User: The target is a GST N-terminal domain-containing protein from unclassified Candidatus Omnitrophota.

Target sequence: MLELFHFEDCPYCQKVRRKLEALDVSYLSHPSPGGSIKREFLNRFMPDLQFPLLVDVEKNIFMFESDDICNYLEKTYAKSK

Starting antibody Fv: VH: QVQLVQSGGGVVQPGRSLKLSCLASGYNFTLTSANWVKQRPGRGLEWIGRISYYNDETHYNQDFKDRFTISRDKSKNTLYLQMNSLRPEDTAVYYCARLPDDDRQDWGQGTLVTVSS VL: DIQMTQSPSTLSASVGDRVTITCKASENIDGLLSWYQQKPGKAPKLLIYGASSLQTGVPSRFSGSGSGTDFTLTISSLQPDDFATYYCGQDFNPPRTFGQGTKVEVK

Backbone model:
């Protein structure tokens, strides 16, 4: 199960959302705008929290940085070429 | 306090190799990839590539892929740029940088490499 | 590769002037544009990220706007510390690319 912590006005999050759309991959959306309960909780436990945050439960992975996320998604979920 | 301290530059002859170093401190727990950026005298900035914090996978600007190699030593908190078959057009200041998706960018002080006879 | 075109290349201005620098991307980059200031002998300093988000510690006279392909950096009232070279950069699609720079110099 892929999960994405993101927010609507985040350009880096939009880069990841577009990658997921292009790969035809479903994911659980966790809207996490400033002031949200999700963001406040994550900030207490993750000292270098960034958005977007991708969690891949099946691979036991979580990662920051949209470039790394997009590369991971491409390598892991892209159809064969 | 985040610091990126660079070393390893100098004057070298064409065709030689040089290895640049970038010592990182103040963020041993960051989940941030490391980057190299080139700036020729009087010219703009060129991204060379990066090494992913996640799996040490490297990604390069195609202009540098065949002569430059990015690596790091996690035990020493040090990022490297190996430059081979140096040419006069490689004369530049080289920056290491942390470029996350937010305002927490950090740049090294720059290392001058001069390639001349 | 996404080409970034800045204009003007050089700008002569006086303290107190309103300064506008533009940056055009060769294709849509959404809002994934940063603005940098660089002084001689120094590394680039991030001013604005995400097209319009002001870096902590950057004076409020700096502002950024735009989305898609057309972006603007504005300095509302130029100060002596603002004479420098300015770069835009995109991180929408690798490789990261930068504009050629705009030198803001004293008139």

Model: All structures and binding effects here are computed, not measured.

User: With each chain numbered sequentially, H: and L: marking the antibody's heavy and light chains, and target residues unprefixed, give me a call on H:L31R + H:Y54E + H:D101S + H:R104Y: keep, cut, or indifferent?

Model: Cut; predicted binding worsens. In CDR-H3, H:Ser101 still hydrogen-bonds to Ser66 but lacks the aspartate's packing on Tyr12 and Glu65. H:Tyr104 rests on Gln50, giving up the arginine's salt bridge to Asp48 and backbone bonds to Asp48 and Leu49. H:Glu54 loses Ile61, and H:Arg31 only grazes the target. Any of these losses could contribute.

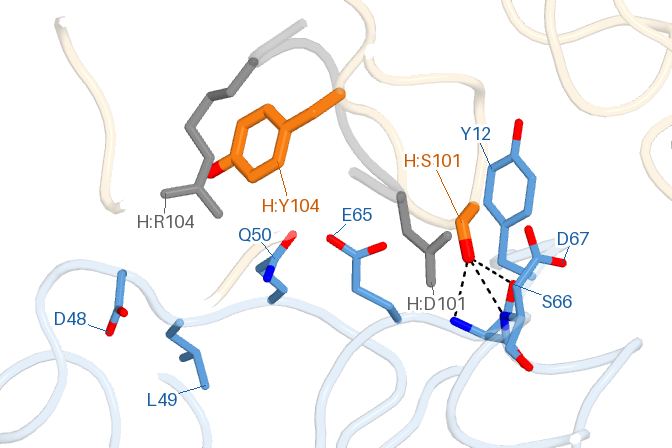
H:D101S and H:R104Y near Asp48, Gln50 and Ser66, with old side chains gray, new ones orange and target residues blue. Each close-up shows one of several predicted models, with close polar atoms joined by dashes; the description keeps to bonds found in a majority of the models.

User: Would H:D101H + H:D102N + H:R104G + L:L32I be considered an affinity-maturing change?

Model: No, it is predicted to erode affinity. H:His101 loses the Ser66 hydrogen bonds, H:Gly104 has no side chain to reach Asp48, and L:Ile32 in CDR-L1 loses Lys15. A new bond from H:Asn102 to the Phe51 backbone apparently cannot compensate.

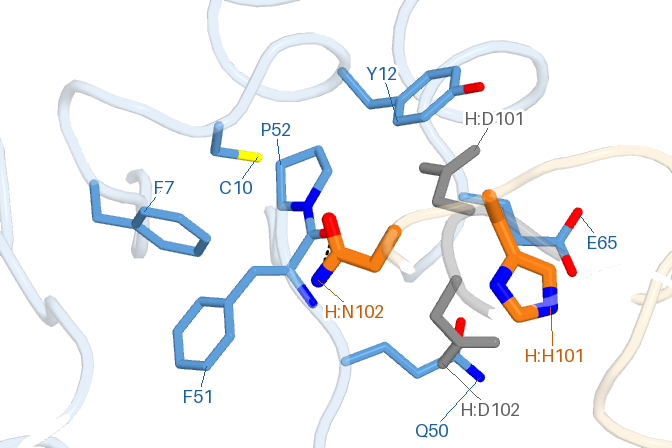
H:D101H and H:D102N beside Tyr12, Phe51 and Glu65.

User: Rate H:L31M + H:S52L + L:L32I + L:P94L as positive, negative, or null for affinity.

Model: Null, most likely, by prediction. H:Met31 gains packing on Phe62 and Phe64, while H:Leu52 in CDR-H2 trades a hydrogen bond to Asp68 for packing on Asp68 and Asn71. L:Ile32 keeps the leucine's contacts this time, and L:Leu94 makes no lasting contact. Gains and losses may cancel, and the starting design remains the current lead.

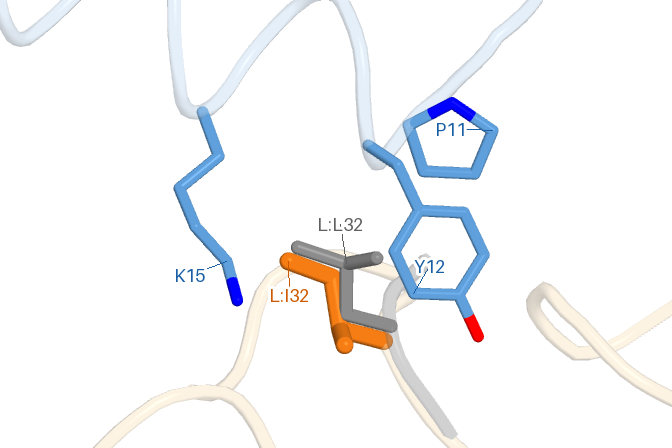
L:L32I against Pro11, Tyr12 and Lys15.

User: Does H:N55D compromise binding relative to the current lead?

Model: No, it is predicted to match it, so the lead stays. The previously unengaged CDR-H2 position gains a salt bridge to Lys75, while H:Ser33 loses a hydrogen bond to Glu65. H:Glu57 already pairs with Lys75, so a second acid may add little.

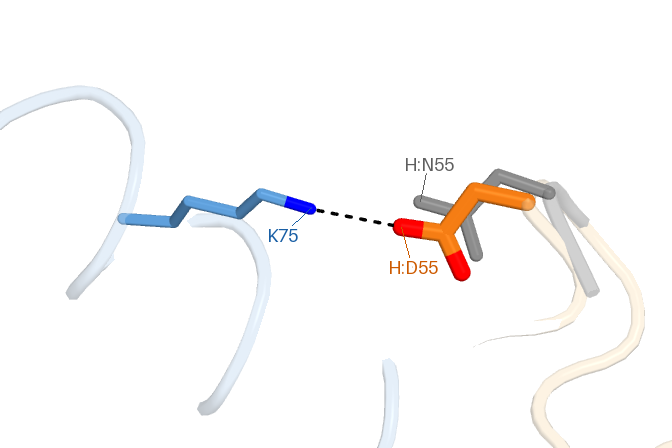
H:N55D beside Lys75.

User: In which direction does H:L99I push binding?

Model: Nowhere; predicted binding stays put, and so does the lead. Neither hydrophobic side chain makes steady target contact from this CDR-H3 position. A salt bridge appears between L:Arg96 and Asp67, without evident benefit.

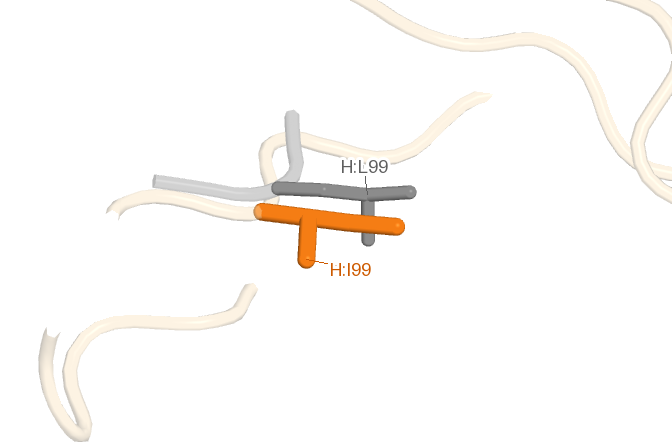
H:L99I, with no target residue close enough to draw.

User: Classify the effect of L:F92D on interface affinity: enhancing, neutral, or detrimental?

Model: Enhancing, in the predictions, and this mutant becomes the current lead. The CDR-L3 phenylalanine only brushes Lys15, whereas aspartate forms a salt bridge with Arg18. An acid plausibly suits this positively charged helix face better than an aromatic ring. The L:Arg96 bridge to Asp67 also appears, but it did not help the previous mutant.

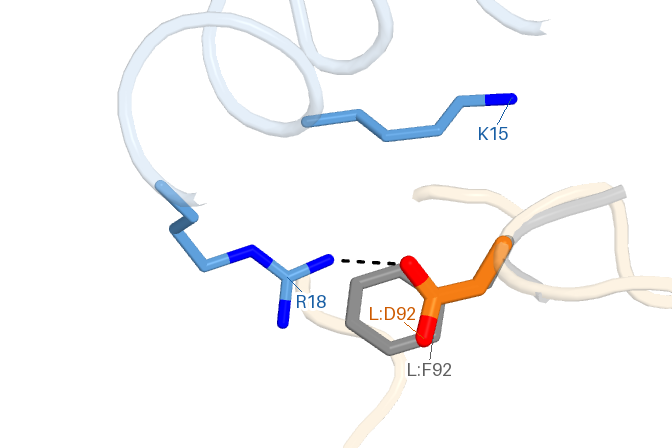
L:F92D near Lys15 and Arg18.

User: What is the call on H:D101L: keep, cut, or indifferent?

Model: Cut; predicted binding worsens sharply. Aspartate hydrogen-bonds to the side chain and backbone of Ser66, bonds to Gln50 through its own backbone, and packs on Tyr12, Pro52 and Glu65. Leucine retains only the Glu65 packing. It is similar in size but has no polar side-chain atoms, which probably explains much of the loss.

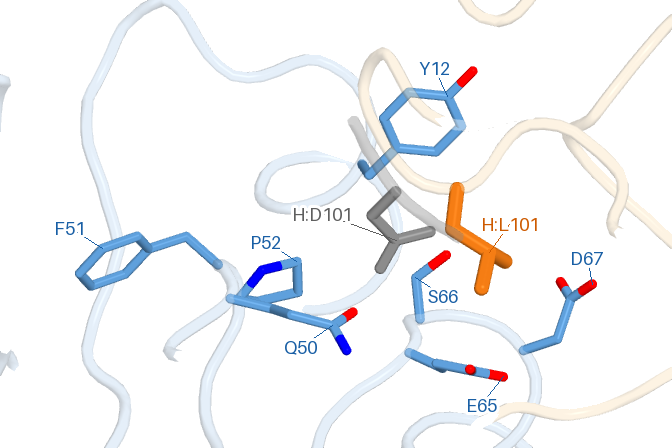
H:D101L among Tyr12, Gln50, Pro52, Glu65 and Ser66.

User: Would H:S33N + H:Y53N + H:Y54D + L:L32F mature affinity?

Model: No, predicted affinity erodes badly. H:Asn33 in CDR-H1 loses the serine's hydrogen bonds to Glu65 and Asp68, H:Asn53 loses the bond to the Phe64 backbone, and H:Asp54 abandons the hydrophobic strand residues Ile61 and Met63. L:Phe32 keeps the leucine's partners, so the heavy-chain replacements are the likelier cause.

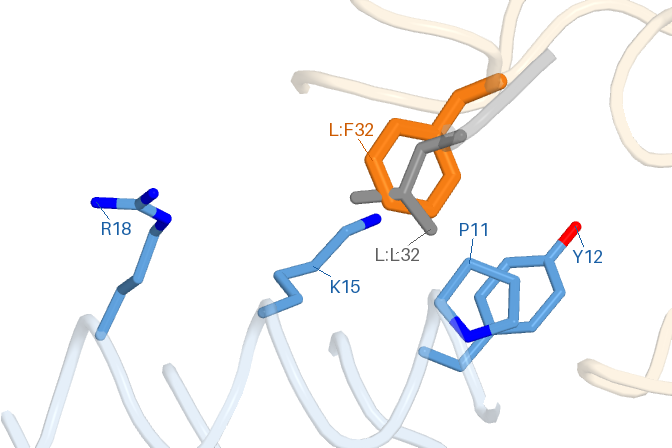
L:L32F beside Pro11, Tyr12 and Lys15.

User: Is H:R50P + H:Y53Q + L:D30Y + L:D91E positive, negative, or null for affinity?

Model: Most likely null, as modelled, so the lead is unchanged. H:Pro50 loses the arginine's salt bridge to Asp68, but H:Gln53 hydrogen-bonds to Asp68 while preserving the Phe64 bond, perhaps compensating. L:Tyr30 packs on Arg18 in place of a salt bridge, and L:Glu91 keeps the aspartate's contacts with Tyr12 and Lys15.

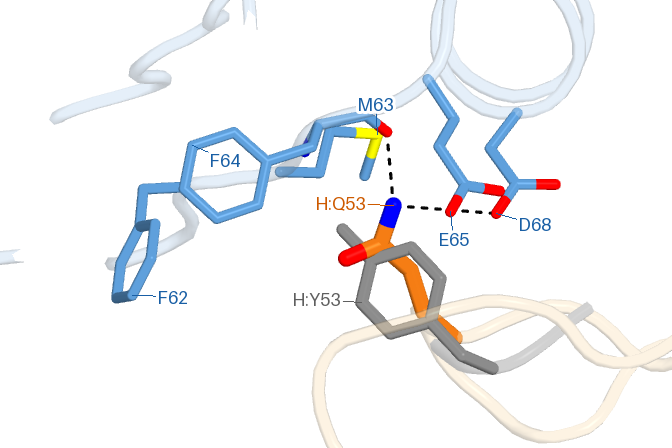
H:Y53Q near Met63, Phe64 and Asp68.

User: Does H:L99I + L:G31R + L:N93D + L:P94F compromise binding relative to the current lead?

Model: No, it is a predicted improvement and becomes the current lead. Where glycine hardly reaches Pro11, L:Arg31 packs on it and forms a salt bridge with Asp9. L:Phe94 adds packing on Asp67, which the proline does not contact. H:Ile99 only skims Glu65, and L:Asp93 stays unengaged. The new contacts plausibly outweigh L:Asp91 losing Tyr12, though no single replacement can be credited.

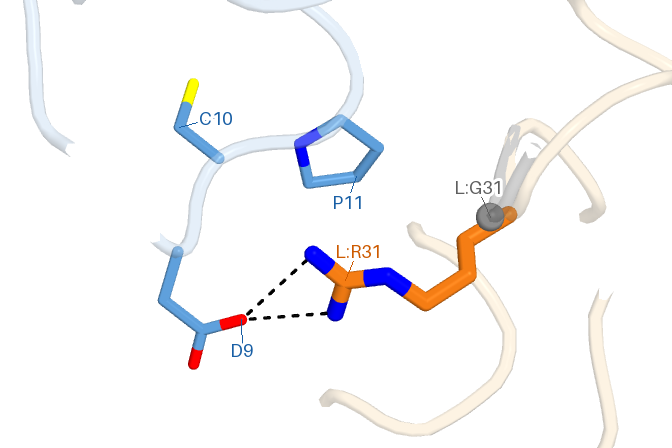
L:G31R beside Asp9, Cys10 and Pro11.

User: Which way does H:Y53A + H:P100G + H:D101I + L:R31K push binding?

Model: Neither way; predicted binding holds level, and the lead stays. H:Ile101 loses the Ser66 bonds, H:Ala53 loses Phe64, and L:Lys31 keeps Pro11 but not Asp9. Backbone bonds form from H:Ile101 to Tyr12 and from H:Ala53 to Asp68. H:Gly100, still marginal at the interface, might let the loop adjust, but the contacts do not really explain this tolerance.

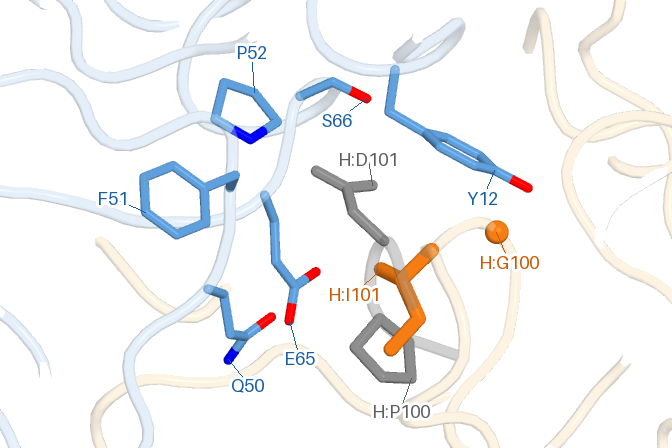
H:D101I and H:P100G near Tyr12, Glu65 and Ser66.

User: Classify H:Y53W + H:R104A + L:L32E + L:Y49N: enhancing, neutral, or detrimental?

Model: Detrimental to predicted affinity. H:Ala104 cannot make the arginine's bonds to the Asp48 and Leu49 backbone. H:Trp53 exchanges the Phe64 bond for one to Asp68, and L:Glu32 gains a salt bridge to Lys15 but loses Pro11. Framework position L:49 merely brushes Tyr12 either way. The lost loop contacts may outweigh the new charge pair.

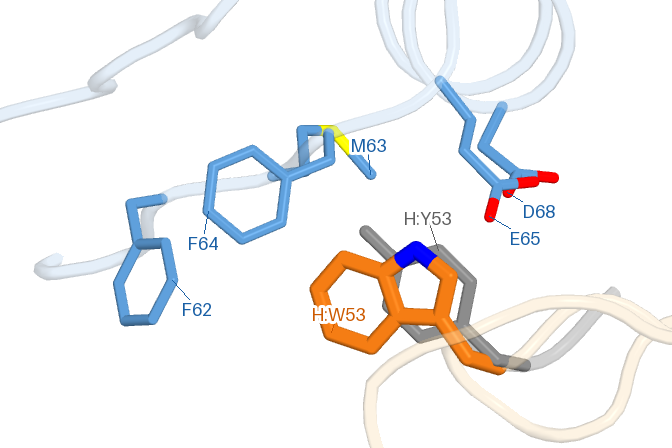
H:Y53W near Met63, Phe64 and Asp68.

User: Keep, cut, or indifferent on H:Y54D + H:I99L + H:D101Y + L:R96L?

Model: Cut; predicted binding falls steeply. H:Tyr101 packs on Gln50 and Glu65 without bonding to Ser66. H:Asp54 keeps Met63 but loses Ile61 and Tyr72, a surface likely better suited to a ring than a charge. L:Leu96 relieves a like-charge approach to Lys15 but forfeits the Asp67 salt bridge. H:Leu99 has no steady contact.

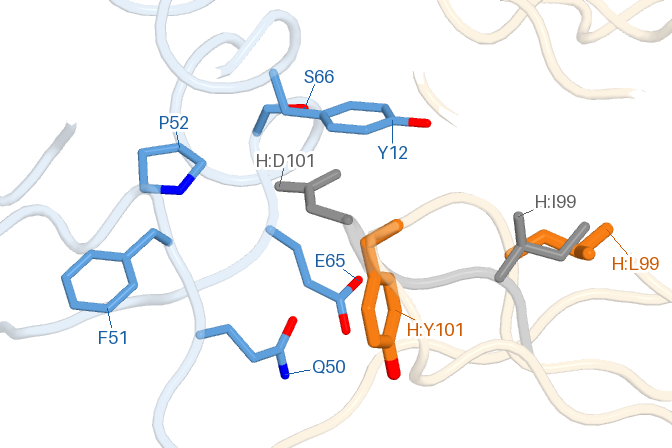
H:D101Y and H:I99L with Gln50, Glu65 and Ser66.

User: Would H:T32S + H:N55D + H:Q105S + L:D30Y count as affinity-maturing?

Model: Yes, it is predicted to mature affinity and becomes the current lead. H:Ser32 hydrogen-bonds to Glu65, H:Asp55 pairs with Lys75, and L:Tyr30 packs on Arg18, each replacing a glancing contact. H:Ser105 stays clear of the target. Tyr12 also gains bonds from L:Gly50 and L:Asp91. H:N55D alone was neutral earlier, so the gain may come from the others or from the combination.

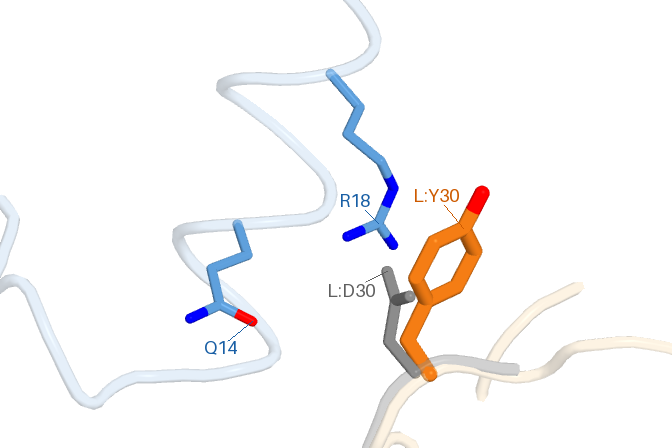
L:D30Y beside Gln14 and Arg18.

User: Rate H:D102E for affinity: positive, negative, or null?

Model: Null is the prediction, so it is not carried forward. Aspartate only grazes Gln50, while the longer glutamate packs on Phe51 and bonds to its backbone. The contacts do not show why this brings no gain.

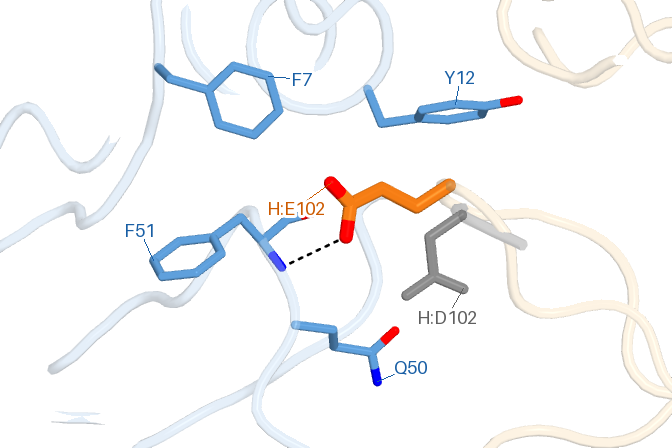
H:D102E near Gln50 and Phe51.

User: Does H:D101I compromise binding relative to the current lead?

Model: Yes, it compromises predicted binding. Isoleucine loses the Ser66 hydrogen bonds and sits only loosely near Tyr12, Ser66 and Asp67. L:Asp91 also loses its bond to Tyr12. The earlier tolerance of this replacement therefore seems to depend on the accompanying replacements or the earlier lead.

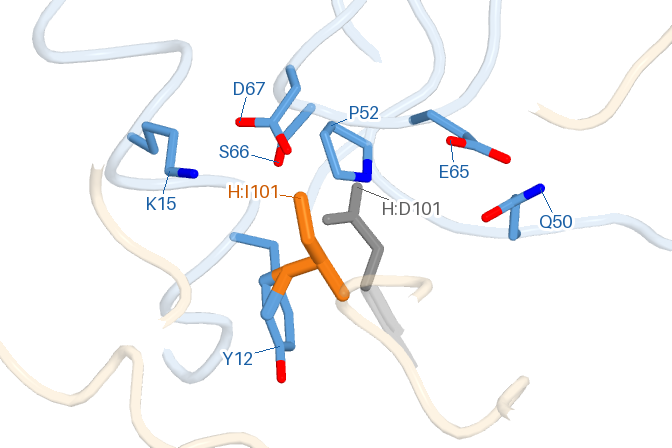
H:D101I among Tyr12, Glu65, Ser66 and Asp67.

User: In which direction does H:S33K + H:Y54F + L:R31L + L:L32M push binding?

Model: Far downward, in the predictions. H:Lys33 forms a salt bridge with Glu65 but loses the serine's hydrogen bonds, and H:Arg50 loses its own bridge to Glu65. L:Leu31 gives up Asp9 and Pro11, and H:Phe54 loses Tyr72. L:Met32 keeps the leucine's partners, though the bonds from L:Gly50 and L:Asp91 to Tyr12 vanish. The damage is probably shared.

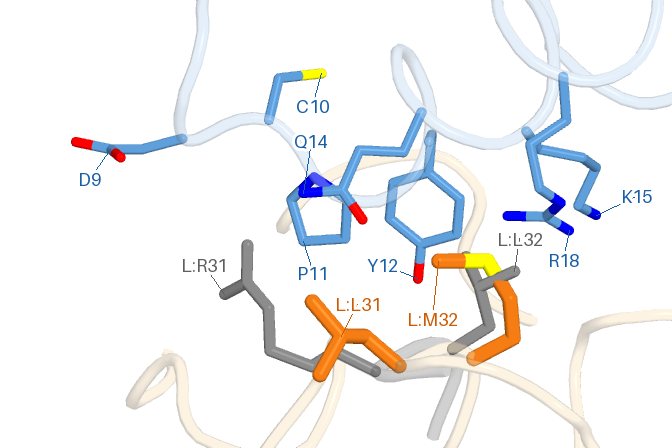
L:L32M and L:R31L near Asp9, Pro11, Tyr12 and Lys15.

User: Which design comes out best overall?

Model: The current lead, carrying H:T32S + H:N55D + H:L99I + H:Q105S + L:D30Y + L:G31R + L:F92D + L:N93D + L:P94F. It is predicted to bind far better than the start, with a confidently modelled interface.

Its sequence: VH: QVQLVQSGGGVVQPGRSLKLSCLASGYNFTLSSANWVKQRPGRGLEWIGRISYYDDETHYNQDFKDRFTISRDKSKNTLYLQMNSLRPEDTAVYYCARIPDDDRSDWGQGTLVTVSS VL: DIQMTQSPSTLSASVGDRVTITCKASENIYRLLSWYQQKPGKAPKLLIYGASSLQTGVPSRFSGSGSGTDFTLTISSLQPDDFATYYCGQDDDFPRTFGQGTKVEVK

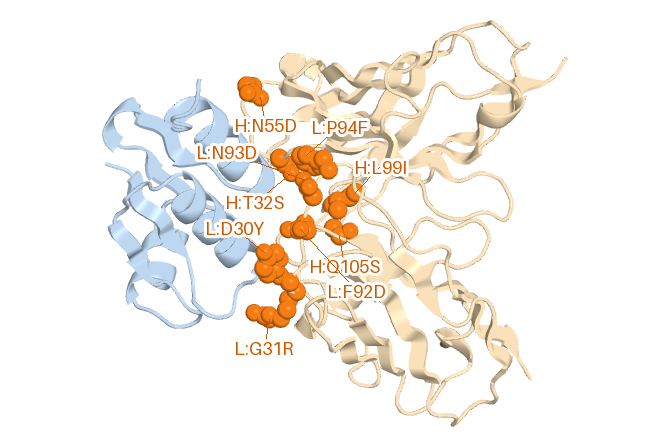
The whole final complex, with the target pale blue, the binder pale orange and side chains that differ from the start as orange spheres.

User: What does this target want from a binder?

Model: The predictions favor aspartate at H:101, bonding to Ser66, and an acid at L:92, facing Arg18. Single replacements support both.

Evidence from combined replacements is less certain. It favors serines at H:32 and H:33 for Glu65 and Asp68, tyrosine at H:54 over Ile61 and Met63, and arginine at H:104 for the Asp48–Leu49 backbone. On the light chain, it favors arginine at L:31 near Asp9, leucine at L:32 against Pro11, Tyr12 and Lys15, and aromatics at L:30 and L:94 against Arg18 and Asp67.

The predictions discourage hydrophobic residues at H:101, despite one tolerated combination, along with acids at H:54, larger residues at H:33 and removal of H:Arg104. Extra contacts at H:55 or H:102 bring no predicted gain on their own.